# Recognizing a mixed aromatic and charged surface on an HNH endonuclease

A surface that mixes oily and charged groups poses a double problem: a binder must cover the nonpolar side chains without stranding their polar neighbors away from water. This site on an HNH endonuclease from Enterobacteriaceae is such a surface, and the binder is an 87-residue helical miniprotein. All structures and outcomes here are computed, and none has been tested by experiment.

Target sequence: MKPWHEDVRRYFAEHLIYDESSDSLCWSDGESVTINTDDYGNKTFNIGRYTFYVKYVVWFLYHGYQSNKQIIHRNGNRADTRPKNLMQVRDFKRN

Starting binder: MTDAEYDADARGFFRRLGRRARSAVRGGVGGSEAERAEARRRLVKLKYASELYILALKNEAPDYDMRVAGRLFRDFRRALDRAFRLV

In silico complex, binder last:
Amino acid sequence: MKPWHEDVRRYFAEHLIYDESSDSLCWSDGESVTINTDDYGNKTFNIGRYTFYVKYVVWFLYHGYQSNKQIIHRNGNRADTRPKNLMQVRDFKRN
Amino acid sequence: MTDAEYDADARGFFRRLGRRARSAVRGGVGGSEAERAEARRRLVKLKYASELYILALKNEAPDYDMRVAGRLFRDFRRALDRAFRLV
């Protein structure tokens, strides 16, 4: 996954709030983030031509860094982006 | 993408955002408290969309000259401020 620009990471940290109990993203002033589903069942939000995957944003907000590895869903439900359901997947090559 | 193609994308994006802002104002001005509140929610989402679009563009194209997109953003934000005052 391509690293986000520093300004994008700072913007997410400043303006998005993840609520673990509802597995939801909100803007810091309380407005919900409009969520779409891609063809594979993944949650996204879109800004014009740009797509952001909710699982990667949640990972960043929860762990404090952007995952550089593929994230998969432990229970197979791609709509469930709770941090406990997300795991990083190692390459066949050792890290 | 070339700088001209990025300019065109930004012009299209902010044109659509402008239409959405005007639509929100029409739905809220002179309306009930609930209709005005809904209009404000729509405007807030457009604010976030405009800011994140600019940052996503910087992320995708760090060498792109932002003069046109920056002007469109500033123009949109002025229009958005006026829209918030109307509803």

The target presents a helix bearing D7, V8, Y11 and F12, strands bearing W27, I47, Y50 and F52, and loops bearing D29, E31 and R49. The binder meets them mainly with its second helix, where substitutions lie unless noted. Each variant is compared with the baseline, the best design up to that point.

## 1. Y48L

Binder Y48 lies against target H15, W27 and D29 and hydrogen-bonds to D29. The Y48L variant is predicted to bind far worse, and no reliable bound arrangement emerges. Leucine is shorter and has no polar group, so it probably cannot serve both the tryptophan ring and the carboxylate.

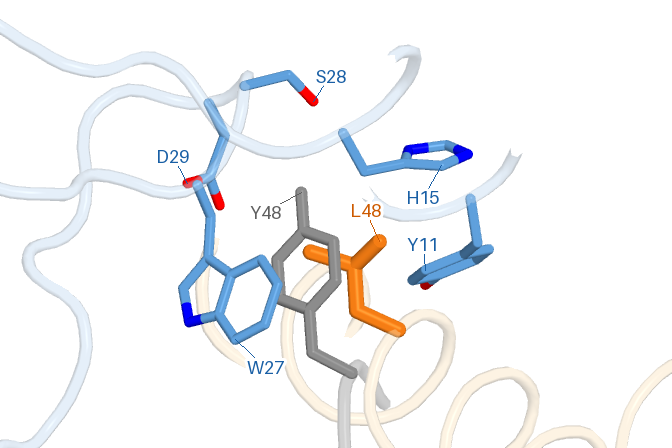
Y48L near target H15, W27 and D29, with the old side chain in gray, the new one in orange and target residues in blue. Dashes in these pictures mark polar contacts in a single prediction; only those that persist from model to model count as bonds in the text.

## 2. E51Q

Binder E51 touches target Y11 and hydrogen-bonds to it. With E51Q introduced, predicted affinity falls sharply. Glutamine keeps both interactions, although binder Y48 loses target H15 and binder L52 loses target F12 and F52. A carboxylate may be the stronger partner for the tyrosine hydroxyl, but the local contacts do not explain so large a drop.

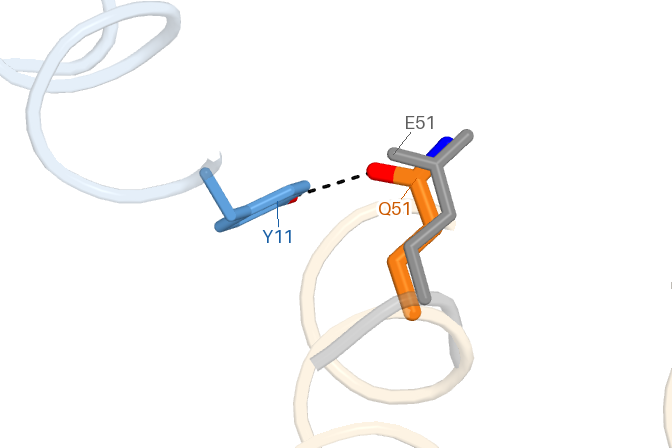
E51Q beside target Y11.

## 3. A49E

Binder A49 only grazes target I47. Here A49E raises predicted binding and enters the baseline. Glutamate rests against I47, while binder Y48 gains hydrogen bonds to target S28 and, through backbone, to Y11. The methylenes of glutamate probably supply nonpolar contact that alanine is too short to make.

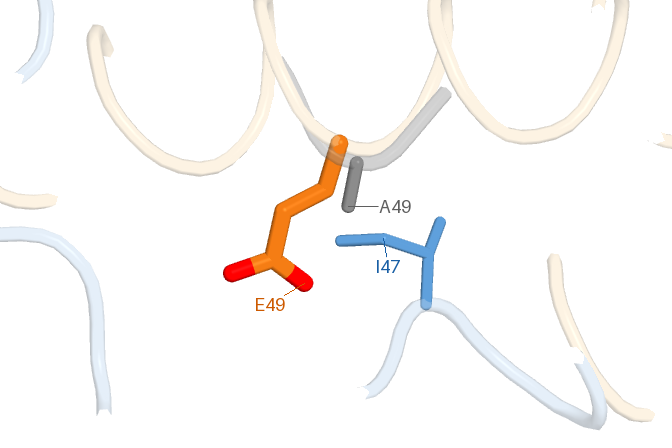
A49E beside target I47.

## 4. L55M

Binder L55 lies against D7 and Y11 on the target helix. The L55M variant is expected to bind about equally, so leucine stays. Methionine keeps both partners and also reaches V8. A flexible aliphatic chain of similar volume appears to do the same job.

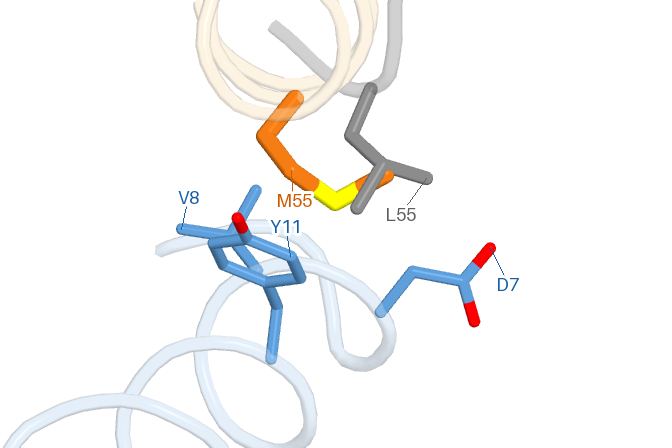
L55M among target D7, V8 and Y11.

## 5. D9E, Y53Q and L55Y

Binder D9, in the first helix, touches target R49; binder Y53 meets target I47 and Y50; and binder L55 rests on the target helix. With D9E, Y53Q and L55Y introduced, predicted affinity drops steeply, and the binder has no dependable placement. Losing a ring at 53 or crowding the helix at 55 could be responsible, but the effects cannot be separated.

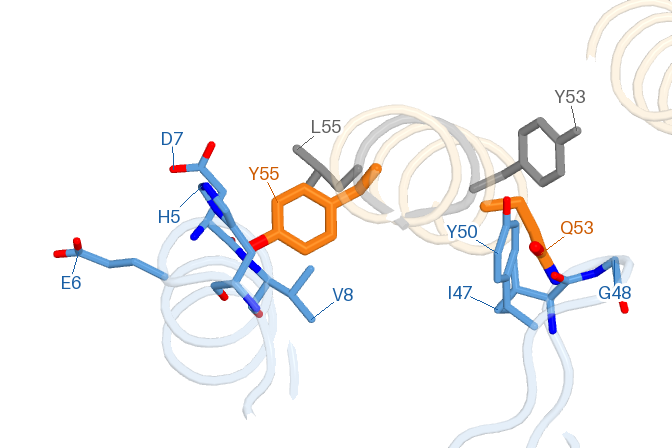
L55Y and Y53Q near target D7, V8, I47 and Y50, with the variant overlaid on the earlier design's pose.

## 6. N59F

Binder N59 touches target H5 and hydrogen-bonds to its backbone. Here N59F greatly lowers predicted binding, leaving the complex poorly defined. A phenyl ring cannot replace that hydrogen bond and may be too bulky so near the target's main chain.

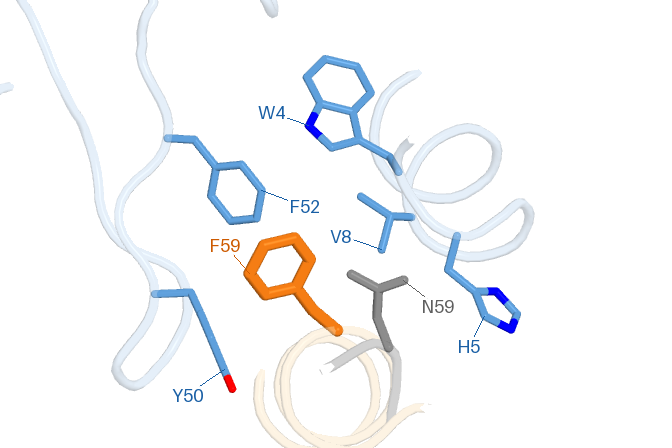
N59F near target W4, H5 and V8.

## 7. Y48W

Binder Y48 now touches target H15 and W27 and hydrogen-bonds to S28 and D29. The Y48W variant is predicted to bind far worse. Tryptophan lies against W27 and D29 and keeps the backbone hydrogen bond to Y11, but the bonds to S28 and D29 disappear. Together with the leucine result, this suggests that the position needs a well-placed polar tip.

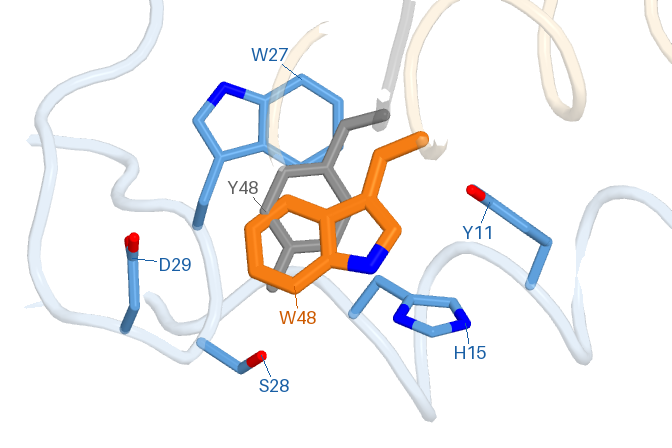
Y48W near target W27, S28 and D29.

## 8. E60D

Binder E60 forms a salt bridge with target R49, and touches and hydrogen-bonds to target Y50. With E60D introduced, predicted affinity rises, and the substitution is carried forward. Aspartate preserves these interactions, and binder N59 gains contact with target V8. The shorter chain may give up less freedom on binding, though the contacts alone say little about the gain.

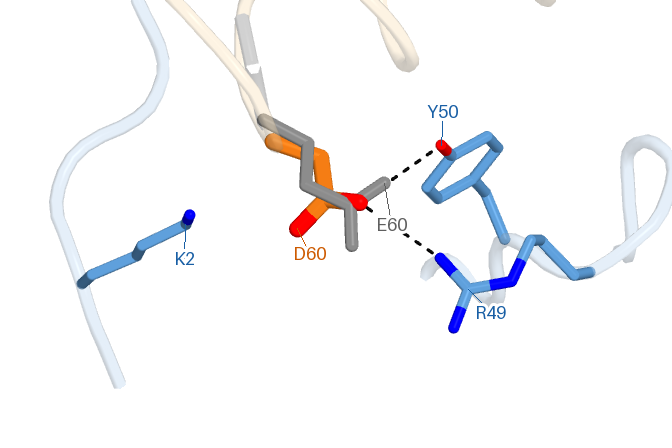
E60D beside target R49 and Y50.

## 9. Y53L

Binder Y53 covers target I47 and Y50. Here Y53L lowers predicted binding by a wide margin. Leucine touches the same residues, so lost partners at this position do not account for the result. A broad ring may fit this surface better than a branched chain.

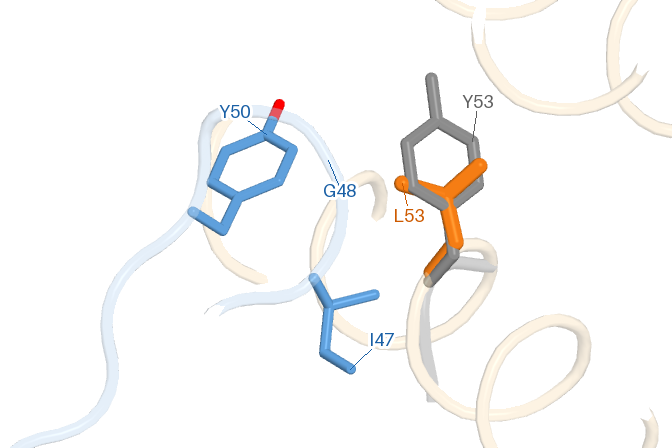
Y53L beside target I47 and Y50.

## 10. E49W, L52Q and D60P

Binder E49 touches target I47, binder L52 sits among target Y11, F12, I47 and F52, and binder D60 engages target R49 and Y50. The variant with E49W, L52Q and D60P is expected to bind far worse, and no credible complex is obtained. An amide in the nonpolar center, a proline in a helix and a bulky indole are all possible causes.

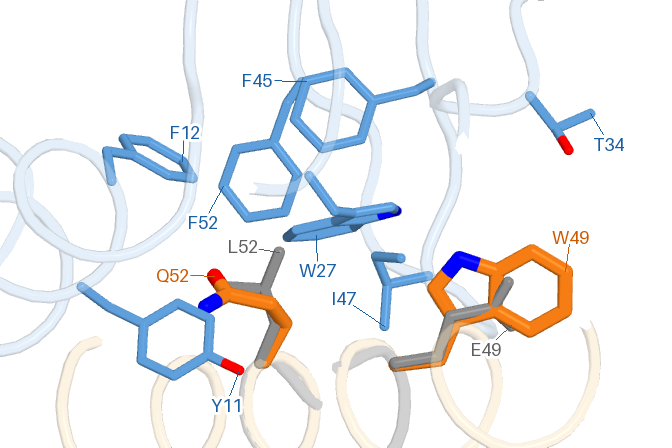
L52Q and E49W near target Y11, F12, I47 and F52, with the variant superimposed on the earlier design's pose.

## 11. Y48R

Binder Y48 lies against target H15, W27 and D29, with hydrogen bonds to Y11 and S28. With Y48R introduced, predicted affinity holds steady, and the baseline is unchanged. Arginine gives up those hydrogen bonds but rests on W27 and forms a salt bridge with D29. Like tyrosine, it offers a flat surface and a polar end, which probably explains why it is tolerated.

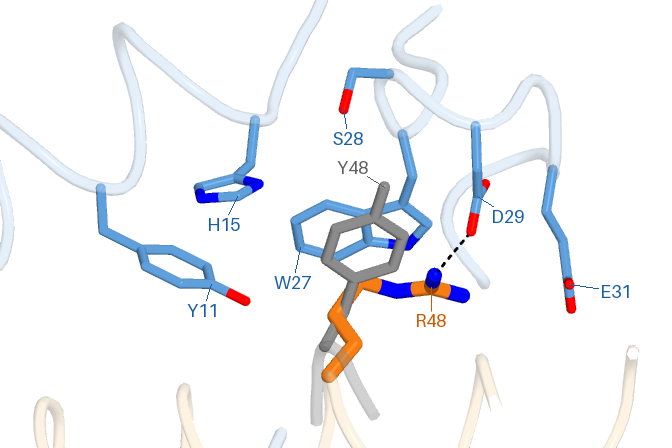
Y48R near target W27, D29 and E31.

## 12. D9E, V44R and D60F

Binder D9 touches target R49, binder V44 touches target D29, and binder D60 pairs with target R49 and Y50. Here D9E, V44R and D60F together keep predicted binding steady and are not adopted. F60 trades the polar bonds for packing on target Y50 and F52, while E9 takes over the salt bridge to R49 and the hydrogen bond to Y50. R44 pairs with D29, but binder Y48 loses its hydrogen bonds. Gains and losses appear to cancel.

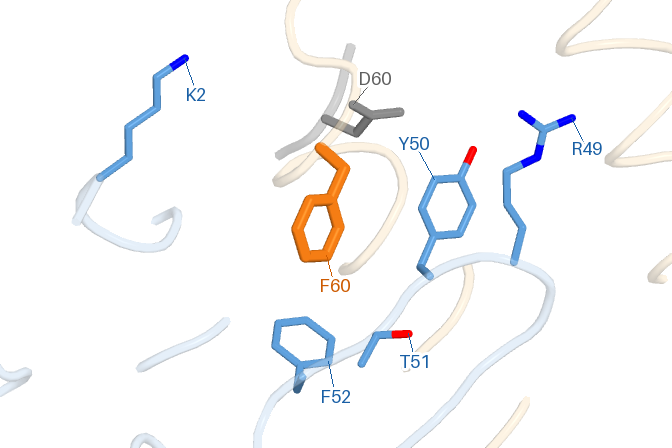
D60F near target R49, Y50 and F52.

## 13. A10V, S23A and D60F

Binder A10 and S23, in the first helix, make no lasting contact with the target, whereas D60 engages target R49 and Y50. The variant with A10V, S23A and D60F is predicted to bind about equally, so the baseline stands. V10 and A23 remain outside the interface. F60 again meets Y50 and F52, and binder D9 now forms the salt bridge to R49. Position 60 seems able to forgo its charge, perhaps because another acid can step in.

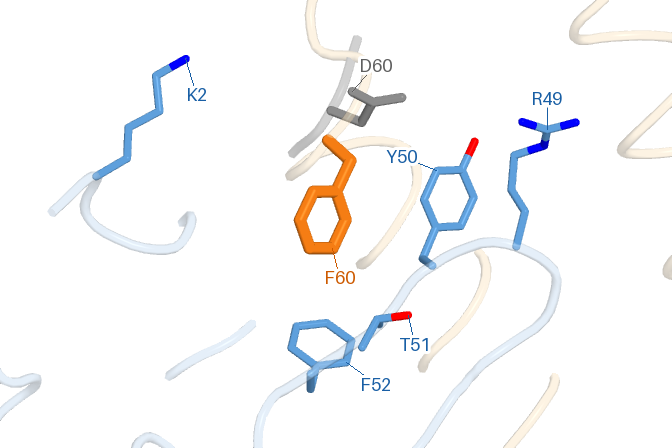
D60F beside target Y50 and F52, with R49 also drawn.

## 14. V44R, Y48R and D60F

Binder V44 touches target D29, binder Y48 spans target H15, W27 and D29, and binder D60 bonds to target R49 and Y50. With V44R, Y48R and D60F introduced, predicted affinity rises, and all three join the baseline.

R48 rests on W27 and pairs with D29, F60 covers Y50 and F52, and R44 has no persistent partner. Binder R41 gains a salt bridge to target E31, and binder L52 exchanges target F12 for W27. Positive charge facing the acidic loop may complement the aromatic packing at 60. Each substitution has already appeared in a variant with no predicted gain, so the credit belongs to the combination.

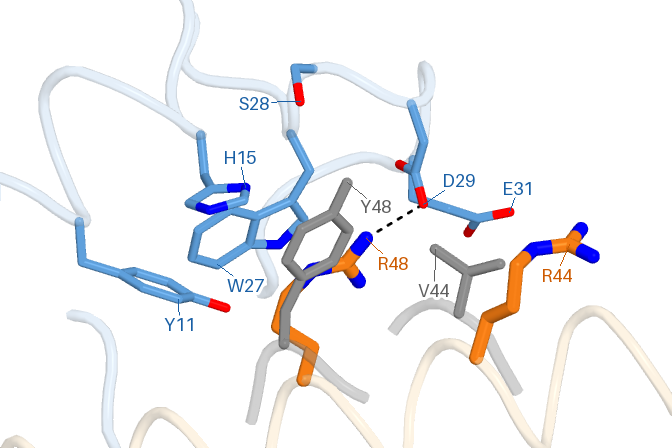
Y48R and V44R near target W27, D29 and E31.

## 15. L52W, Y53F and F60Y

Binder L52 touches target Y11, W27 and I47, binder Y53 covers target I47 and Y50, and binder F60 meets target Y50 and F52. Here L52W, Y53F and F60Y together lower predicted binding. W52 additionally reaches F12, F45, N46 and F52, F53 keeps its partners, and Y60 hydrogen-bonds to the backbone of target T51. However, binder E51 loses its hydrogen bond to Y11. Added bulk may disturb the fit despite the wider contact, though no substitution is isolated.

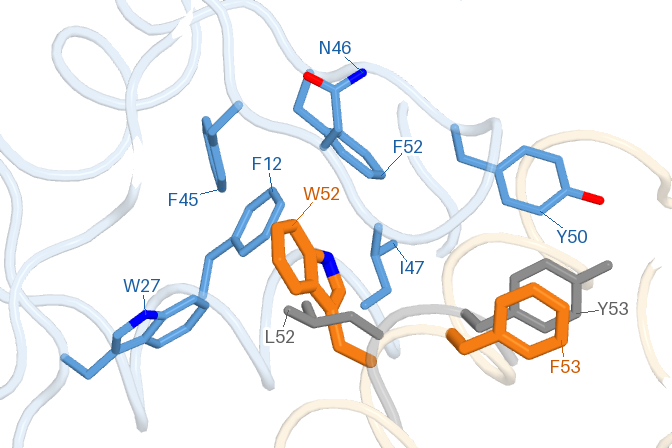
L52W and Y53F near target F12, W27, I47, Y50 and F52.

## 16. Y6R, R48Y and N59Q

Binder Y6, in the first helix, brushes target Y50, and binder R48 engages target W27 and D29. Binder N59 touches target W4, H5 and V8 and bonds to the H5 backbone. The variant with Y6R, R48Y and N59Q is expected to bind worse. R6 remains marginal, and Y48 restores the tyrosine packing while binder R44 takes over the salt bridge to D29. Q59 adds backbone hydrogen bonds with K2 and P3 but no longer lies against H5 or V8. That looser packing may contribute, but the cause is unresolved.

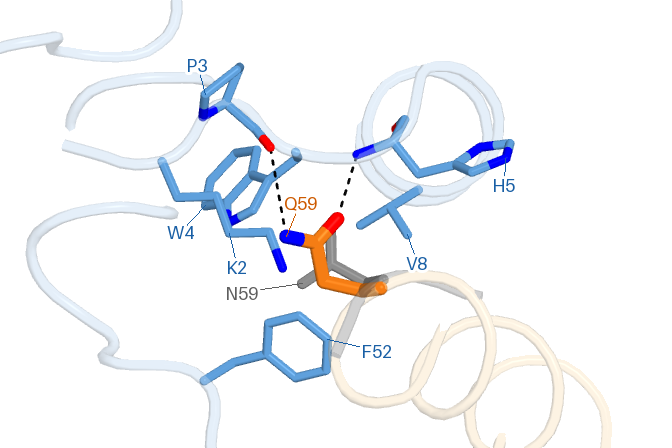
N59Q near target K2, P3, W4, H5 and V8.

## 17. L55W

Binder L55 fits against target D7, V8 and Y11. With L55W introduced, predicted affinity falls sharply, and the binding mode becomes uncertain. Methionine is tolerated here, whereas both variants with a ring at 55 fare badly, which suggests limited room against the target helix.

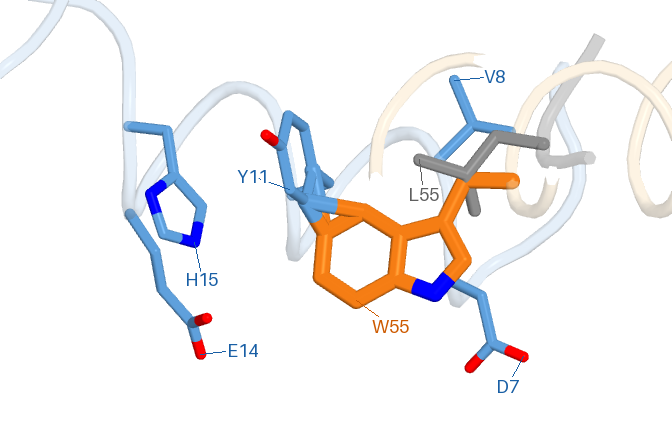
L55W near target D7, V8 and Y11.

## 18. E51V, A56V and F60S

Binder E51 hydrogen-bonds to target Y11, binder A56 lies against target Y50, and binder F60 covers target Y50 and F52. Here E51V, A56V and F60S greatly lower predicted binding, and no trustworthy arrangement is found. Together they remove a hydrogen-bond acceptor, enlarge a small contact residue and strip away a ring, any of which could matter.

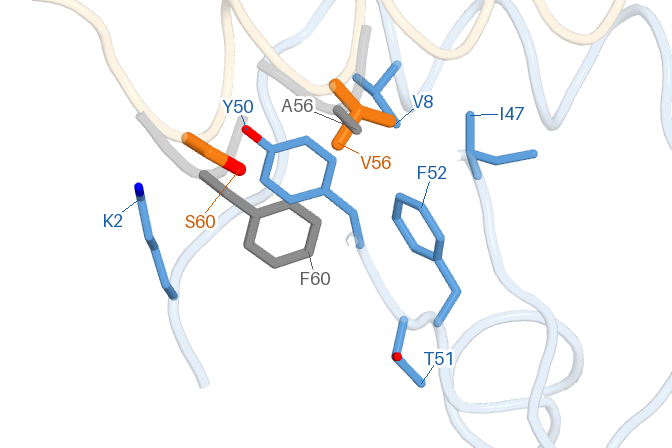
A56V and F60S near target Y50 and F52.

## 19. R41T

Binder R41 touches target E31 and forms a salt bridge with it. The R41T variant is predicted to bind about equally, so arginine is retained. Threonine makes no lasting contact, but binder K45 and R48 both pair with E31. Neighboring cations apparently cover the loss.

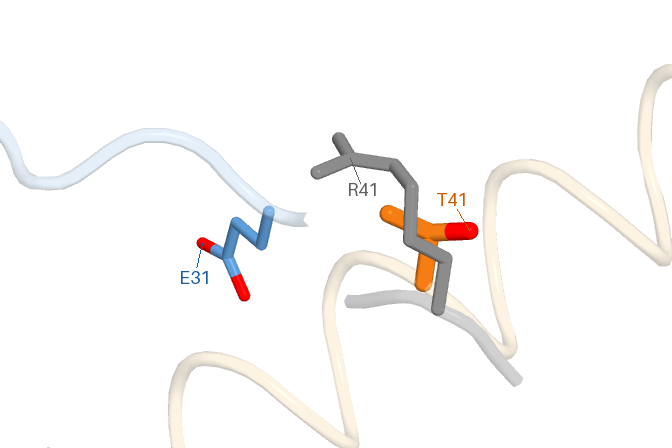
R41T near target E31.

## What the target asks of a binder

The best design is variant 14, which differs from the start by V44R, Y48R, A49E and E60F. Its modelled interface is well defined, and it is predicted to bind far better than the starting binder.

Final binder: MTDAEYDADARGFFRRLGRRARSAVRGGVGGSEAERAEARRRLRKLKRESELYILALKNFAPDYDMRVAGRLFRDFRRALDRAFRLV

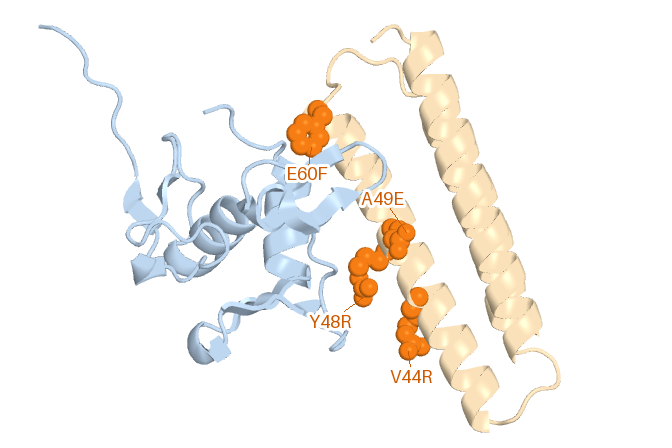
The final complex, with the target in pale blue, the binder in pale orange and side chains that differ from the start as orange spheres.

The predictions favor a nonpolar center of moderate bulk on the binder's second helix: leucine at 52 against target Y11, W27 and I47, leucine or methionine at 55 against the target helix, and tyrosine at 53 over target I47 and Y50. Glutamate at 49 adds contact with I47, and alanine remains at 56, beside Y50.

Around that center, they favor specific polar partners: glutamate at 51 for target Y11, asparagine at 59 for the target H5 backbone, and arginine or tyrosine at 48 to serve both target W27 and D29. Position 60 accepts aspartate facing target R49 and Y50, or phenylalanine over Y50 and F52, the latter doing best alongside arginines at 44 and 48. Positive charge appears to suit the target's D29 and E31 loop, although the salt bridge from 41 is replaceable.

The predictions disfavor leucine or tryptophan at 48, glutamine at 51, leucine at 53, tryptophan at 55 and phenylalanine at 59. Extra contacts are no guarantee of a predicted gain on this surface, where side-chain shape and the placement of polar groups seem to matter more.